Mutating a minibinder against a Txe/YoeB family toxin

The target is a Txe/YoeB family addiction module toxin from Actinomycetota.

Target sequence: MSVSKKRYLFIFSLKAQDDYQHFEKHNPKSLIRIAKLLEAIAENPYEGIGKPKQLGHHFSGAWSRRIDTRHRIVYAVENGQVFIISLRGHYTDK

Starting binder: QNKSFEEIFNFLVQLFMSDFLENLRKSGDKKKREKLVKVISKLIDIQKKYRSKKMTDENIKKLEKEVEEVIKKILQ

This is the structural model for those sequences.
């Protein structure tokens, strides 16, 4: 099995960078869960822990996985790279 | 031009991280996750420091050194 592609590299959006630092400051245990989810995404971006779901509305081609009851990791997959869009799920109420 | 920072940064991360991440994936669960958390935290700090800078030859050399040093620390 030749896996020379970049599927282990996570590119964080500006929002995702801020979200990560928010967890680091206020709820660092969540970063362990986030790391577990990132490992699972790198292994298979479409299946695994965290109830992966494809998003259909404004995020065509993006996916989510549940961090906890309030937050999810939103990411897009393209050419073996994973683009982390957000880690805090406060953006979509209506 | 300034549009190239993300391309340069991602290339440097690939250069110094690819074998490390593959080997870390194969190793133990808890240490792997803690190291991954620390790597991401440090790389975000570097990204924020350099994202508004022009990618001159001098800034690229500084960026390369900072990325390398962060990754080396975590490998140890």
């Amino acid at each position: 099995m030749s896996v020379s592609k970049k599927r282990y590299l996570f590119i964080f959006s500006l929002k995702a960078q801020d979200d990560y630092q928010h967890f680091e400051k206020h709820n660092p245990k969540s970063l362990i869960r986030i790391a577990k989810l990132l490992e699972a995404i790198a292994e298979n971006p479409y299946e695994g822990i965290g109830k992966p779901k494809q998003l259909g509305h404004h995020f065509s081609g993006a996916w989510s996985r549940r961090i906890d009851t309030r937050h999810r990791i939103v990411y897009a997959v393209e050419n073996g790279q994973v683009f982390i869009i957000s880690l805090r799920g406060h953006y979509t109420d209506k | 031009q300034n549009k190239s920072f993300e391309e340069i940064f991602n290339f440097l991360v690939q250069l110094f991280m690819s074998d490390f991440l593959e080997n870390l994936r194969k190793s133990g669960d808890k240490k792997k996750r803690e190291k991954l958390v620390k790597v991401i935290s440090k790389l975000i700090d570097i990204q924020k420091k350099y994202r508004s800078k022009k990618m001159t030859d001098e800034n690229i050399k500084k960026l390369e050194k900072e990325v390398e040093e962060v990754i080396k620390k975590i490998l140890q």

All structures and binding effects described here come from computation, not from measurement.

The V37P, D45N variant, set against the starting binder, is predicted to bind far more weakly, with no reliable docking arrangement. Binder V37 in helix 2 normally rests against target L31 and I32 and makes a backbone hydrogen bond to target Y20, while binder D45 hydrogen bonds to target Q21. Proline may distort the helix, though the two mutations are not separated. The starting binder remains the incumbent, meaning the best design so far.

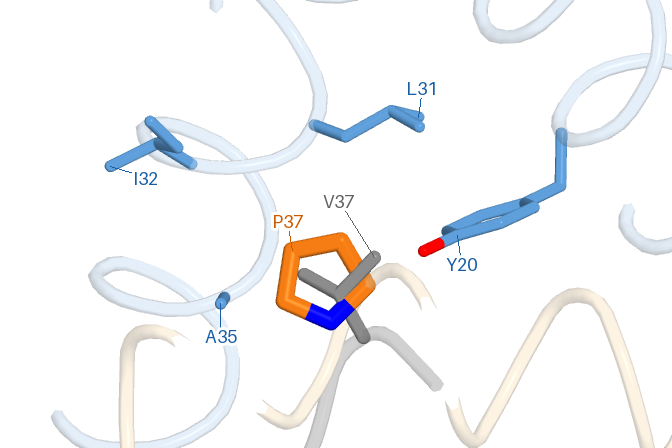
V37P beside target Y20, L31, I32 and A35, with the old side chain gray, the new one orange and target residues blue. These views use one predicted model apiece and draw its polar contacts as dashes; only those that persist from model to model count as bonds in the text.

In comparison to the incumbent, the binder carrying V39L and V70A shows a predicted gain in affinity and replaces it. Neither position, in helices 2 and 3 respectively, touches the target consistently before or after. Elsewhere, binder V13 and S18 now reach target L9 and R7, so the mutations may act indirectly by adjusting how the helices sit together.

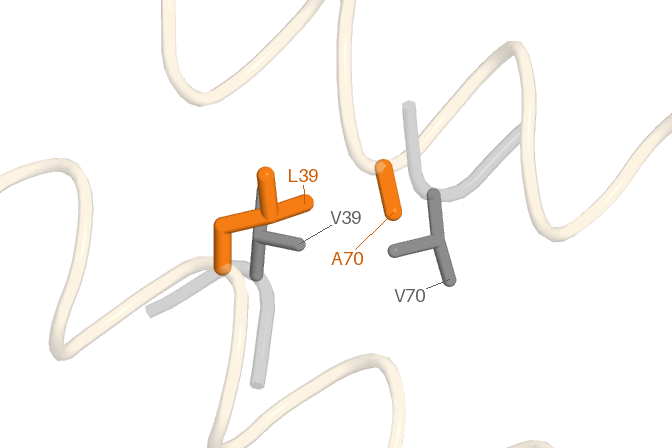
V39L and V70A, with no target residue close enough to draw.

The sequence containing K3L and K31E is expected to bind more loosely and is dropped. Both binder positions, one in a loop and one in helix 2, stay off the interface. However, binder S18 loses target R7, and binder R33 loses its close fit against target E39. Removing positive charge might matter, but direct contacts give no explanation.

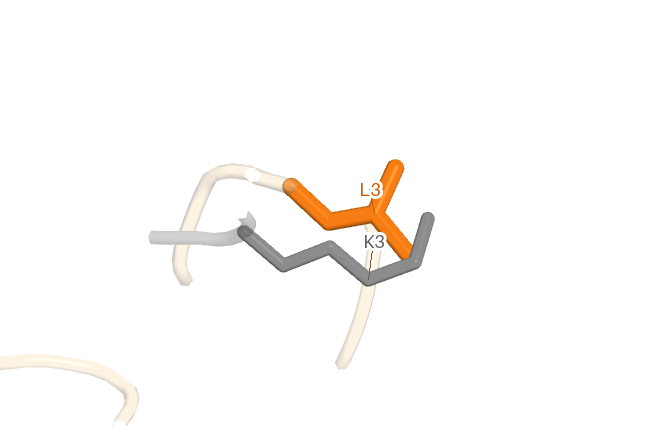
K3L, with no target residue near enough to show.

The Q47N, E69D variant is a stronger predicted binder and becomes the incumbent. Both mutations shorten a side chain while keeping its chemistry. Binder N47 in helix 2 retains the hydrogen bond to target Q17, and position 69 in helix 3 remains clear of the target. Helix 1 actually loses contacts with target L9 and R7, so the contacts do not account for the gain.

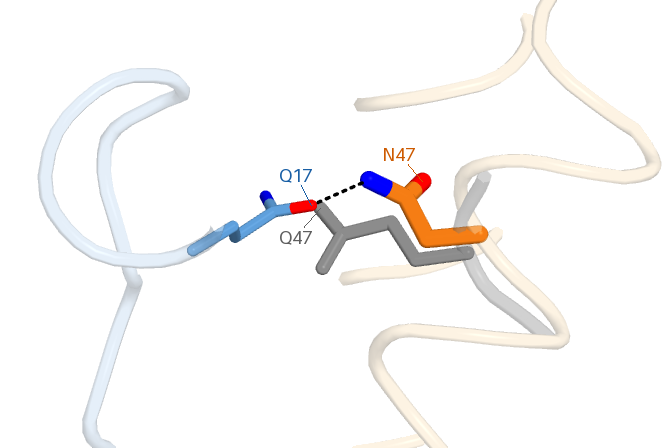
Q47N next to target Q17.

With Q14I and S41R, the binder shows a computed loss of affinity, and the incumbent stays. Binder I14 in helix 1 keeps glutamine's contact with target L9 and adds I11 and Q81. Binder R41 turns serine's hydrogen bond to target E24 into a salt bridge. These look like gains, but binder D45 loses its hydrogen bond to target Q21. Perhaps the bulky arginine disturbs the seating of helix 2.

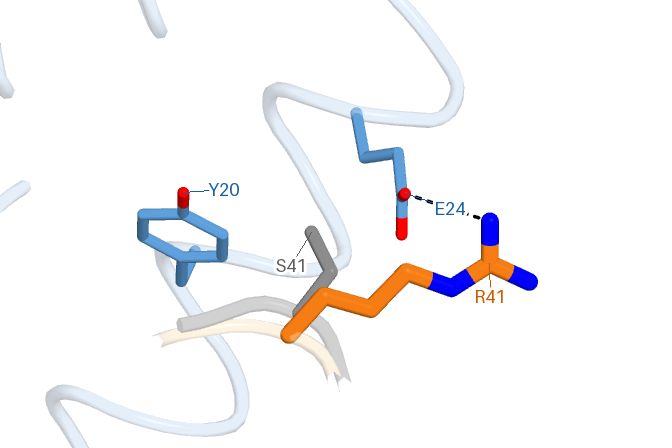
S41R with target Y20 and E24.

The sequence containing E34Y, L36F, N47K and K48H is predicted to bind far more loosely and is set aside, having no dependable placement. In the incumbent, binder E34 grazes target I32, L36 lies against target A35, and N47 hydrogen bonds to target Q17. Binder K48 forms a salt bridge with target D18 and a hydrogen bond to target Q21. Histidine, shorter and mostly neutral, would replace that lysine poorly, and the new aromatic rings may crowd the interface.

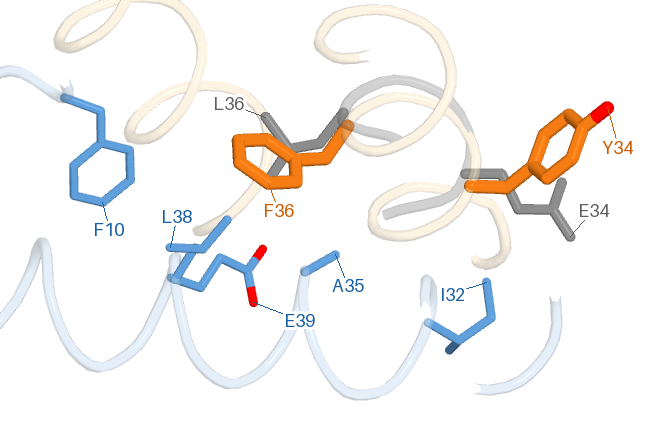
L36F and E34Y near target F10, I32, A35, L38 and E39.

The S18P, R33L variant is modelled as roughly equivalent to the incumbent and is not kept. Binder R33 in helix 2 lies across target I32, A35 and K36 and forms a salt bridge with target E39, but its charge sits close to that of K36. Leucine keeps the contacts with I32, A35 and K36, shedding both the attraction and the repulsion. In helix 1, binder P18 meets target L9 where serine only brushed R7, and binder E6 and Q14 gain contacts. Opposing effects could be cancelling.

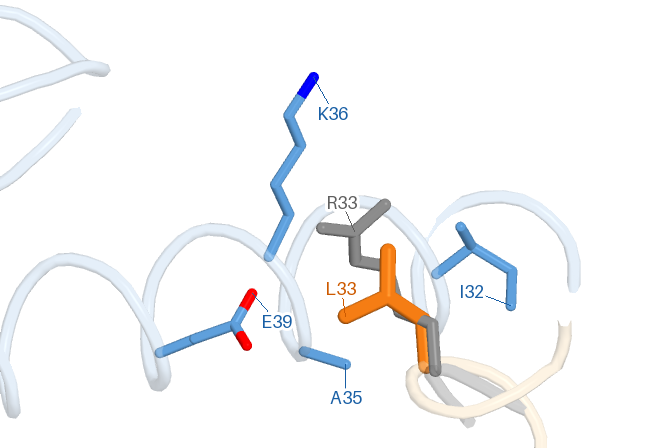
R33L among target I32, A35, K36 and E39.

Relative to the incumbent, the binder carrying N10I, D19H, L21Q and R33K shows a large predicted loss of affinity and is discarded. It shifts on the target. In helix 1, binder I10 still meets target I11, H19 loses aspartate's faint contact with target R7, and polar Q21 gives up leucine's contact with target F10. Binder K33 preserves the salt bridge to target E39 but leaves I32 and A35. Lost hydrophobic contact is a plausible cause.

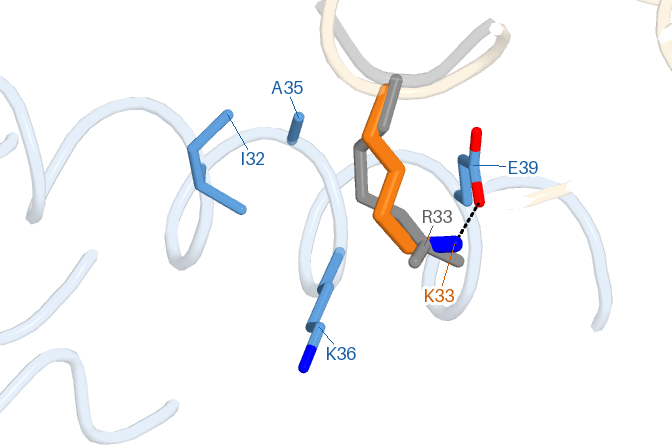
R33K with target I32, A35, K36 and E39.

The sequence containing R33H and L36T is expected to bind about as tightly as the incumbent, which stays. Binder H33 touches target A35 and K36 and hydrogen bonds to E39, although it no longer reaches I32. Binder T36 still rests on target A35, and binder K32 now contacts target E39. This patch appears to tolerate smaller, polar side chains.

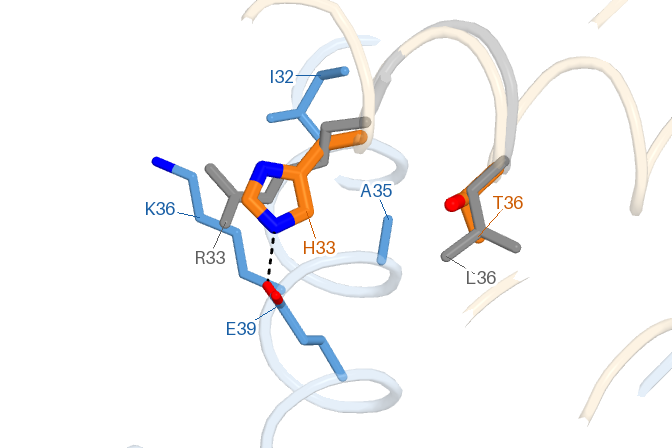
R33H and L36T facing target I32, A35, K36 and E39.

The N10D, R33I, V37G, K48R variant is a much weaker predicted binder, with no credible docked structure, and is dropped. Binder D10 puts a charge where asparagine met hydrophobic target I11, and I33 cannot form arginine's salt bridge. Glycine at 37 removes the side chain lying against target L31 and I32 and tends to destabilize helices. Binder R48 stays positive but presents a different shape to target D18 and Q21. Any of these could contribute.

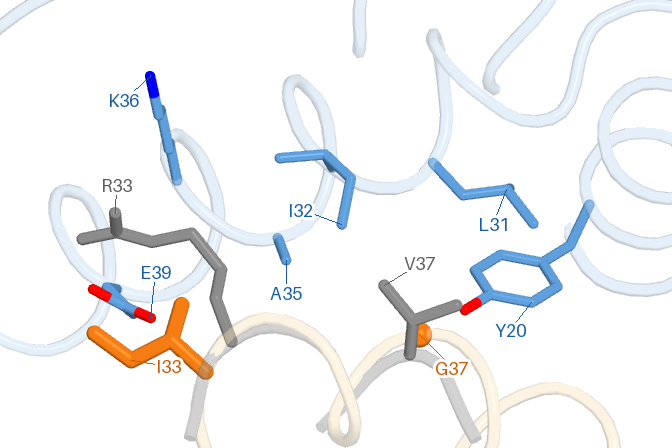
R33I and V37G, laid onto the incumbent's pose, with target Y20, L31, I32, A35, K36 and E39.

The binder carrying R33L and V67I shows a computed gain in affinity and takes over as incumbent. Binder L33 again covers target I32, A35 and K36 without arginine's charge, while position 67 in helix 3 stays away from the target. Binder R51 gains a hydrogen bond to target Q17. Leucine seems well suited to this partly hydrophobic surface, but R33L gave no net gain alongside S18P, so it cannot take sole credit.

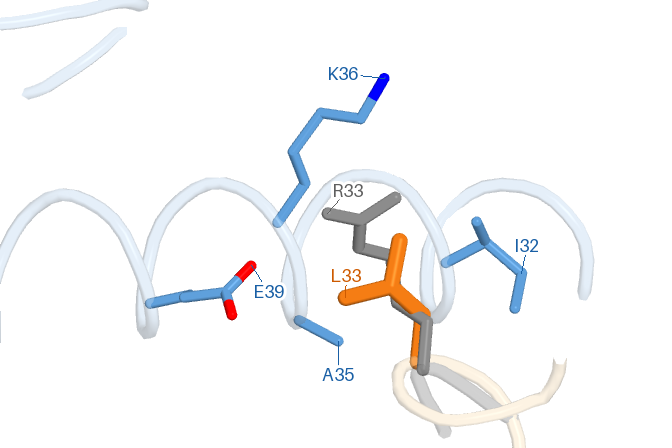
R33L against target I32, A35, K36 and E39.

The sequence containing E6S and I44V is predicted to bind more loosely and is not kept. Binder position 6 has no lasting target contact either way. Binder I44 in helix 2 lies against target Q17, Y20 and Q21, whereas valine, one carbon smaller, misses Y20. Losing the aromatic ring probably explains the decline, even though binder N47 moves closer to target Q17.

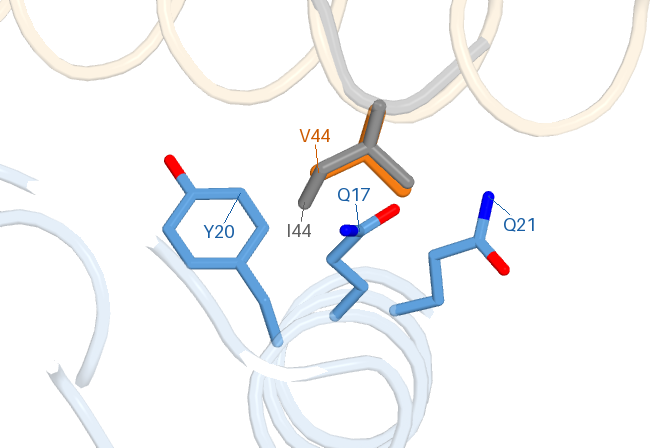
I44V beside target Q17, Y20 and Q21.

The V37I, S41V variant, set against the incumbent, is computed to be far weaker and is abandoned, as no trustworthy complex emerges. Isoleucine adds a carbon where binder V37 meets target Y20, L31 and I32. One helical turn away, valine removes binder S41's hydrogen bond to target E24 and adds branching. Either might push helix 2 off the target.

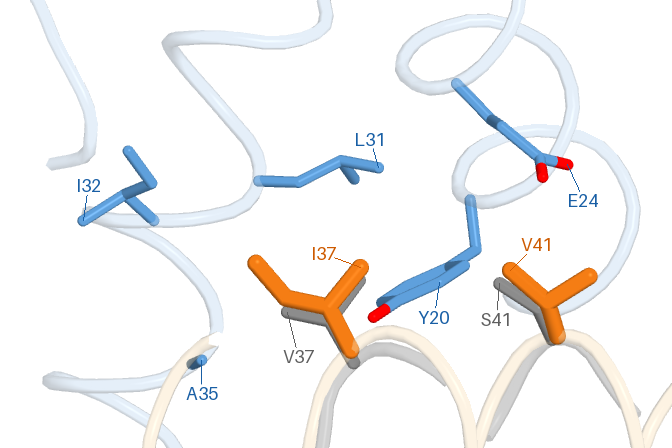
V37I and S41V with target Y20, E24, L31, I32 and A35.

In comparison to the incumbent, the binder carrying L33F and R51K shows a large predicted drop in affinity and is rejected. It docks differently. Binder F33 keeps target I32 but loses A35 and K36. Binder R51 had rested against target L14 and hydrogen bonded to Q17, while lysine merely skims L14. The ring may fit poorly and the lysine may fall short, although the new pose makes cause and consequence hard to separate.

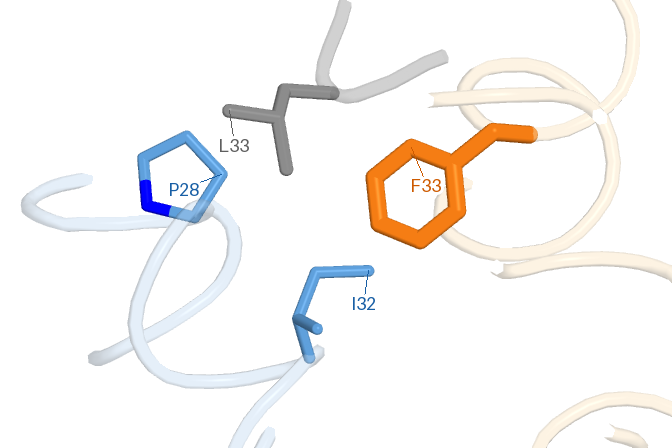
L33F near target P28 and I32, with the old binder laid onto the new pose.

The sequence containing L15K, S27L, S41A and D45K is expected to bind more tightly and becomes the incumbent. Binder positions 15 and 27, in helix 1 and a loop, remain off the interface. Binder A41 and K45 give up the hydrogen bonds to target E24 and Q21, keeping only light contact, so those bonds appear dispensable. Alanine and lysine favor helices more than serine and aspartate do, and positive charge may suit the nearby acidic target residues, but no mutation is isolated.

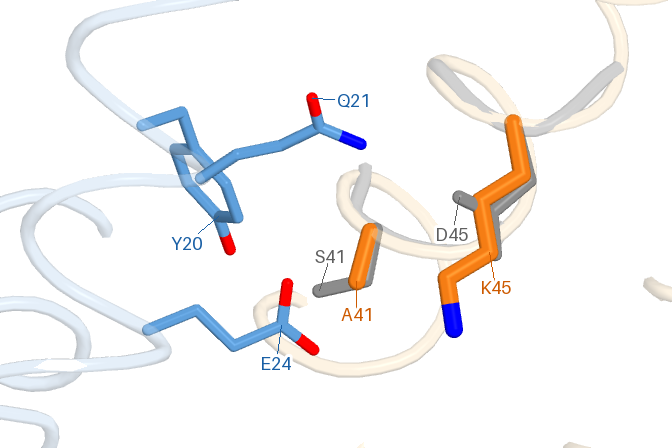
S41A and D45K near target Y20, Q21 and E24.

The V37I, N47F variant is a far weaker predicted binder, lacking any convincing placement, so the incumbent stands. Binder N47 only grazes target Q17 by now, and phenylalanine brings a large ring to that polar neighbor. Binder I37 again enlarges the side chain facing target L31 and I32. Its presence in both this variant and the one with S41V suggests that the site has little spare room.

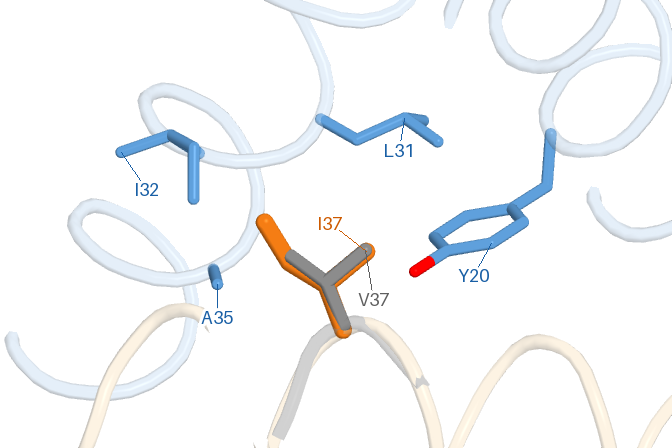
V37I, laid onto the incumbent's pose, with target Y20, L31, I32 and A35.

With E34S, I40N, I44L and K48E, the binder shows a steep computed loss of affinity, has no well-defined bound position and is discarded. Binder E34 only brushed target I32, but I40 lay against target F12 and Y20, an aromatic surface ill suited to asparagine. Binder L44 reshapes the contact with target Y20, and E48 places a negative charge opposite target D18, where lysine formed a salt bridge. Positions 40 and 48 are the likeliest causes.

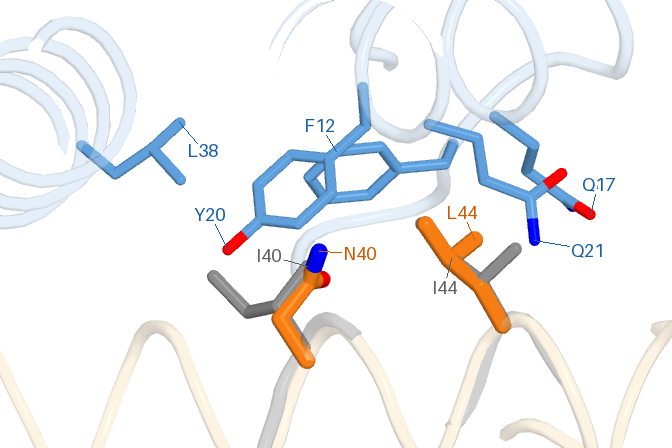
I40N and I44L, laid onto the incumbent's pose, with target F12, Q17, Y20, Q21 and L38.

The best design overall carries L15K, S27L, R33L, V39L, S41A, D45K, Q47N, V67I, E69D and V70A. It is predicted to bind far more strongly than the starting binder, with a confidently modelled interface.

Final binder: QNKSFEEIFNFLVQKFMSDFLENLRKLGDKKKLEKLVKLIAKLIKINKKYRSKKMTDENIKKLEKEIEDAIKKILQ

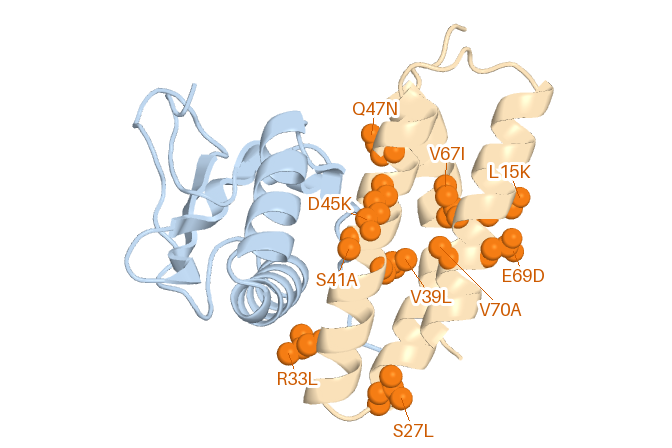
The final complex, with the target pale blue, the binder pale orange and side chains that differ from the start as orange spheres.

The predictions favor a binder that presents a closely fitted hydrophobic stripe along helix 2. Leucine at 33 covers target I32, A35 and K36, and leucine at 36 meets target A35, though histidine and threonine together were tolerated there. Valine at 37 fits target Y20, L31 and I32. Isoleucine at 40 meets target F12 and Y20, and isoleucine at 44 spans target Q17, Y20 and Q21. Positive side chains flank the stripe: binder K32 pairs with target E39, K48 with target D18 and Q21, and R51 with target L14 and Q17. A small residue at 41 seems sufficient.

The predictions argue against replacing binder V37 or K48, shortening I44, making position 40 polar, or putting large aromatic rings at 33, 36 or 47. Each warning rests on variants with several mutations, and the one for V37 recurs most often. Positions away from the interface are worth exploring, since every predicted improvement includes such a mutation.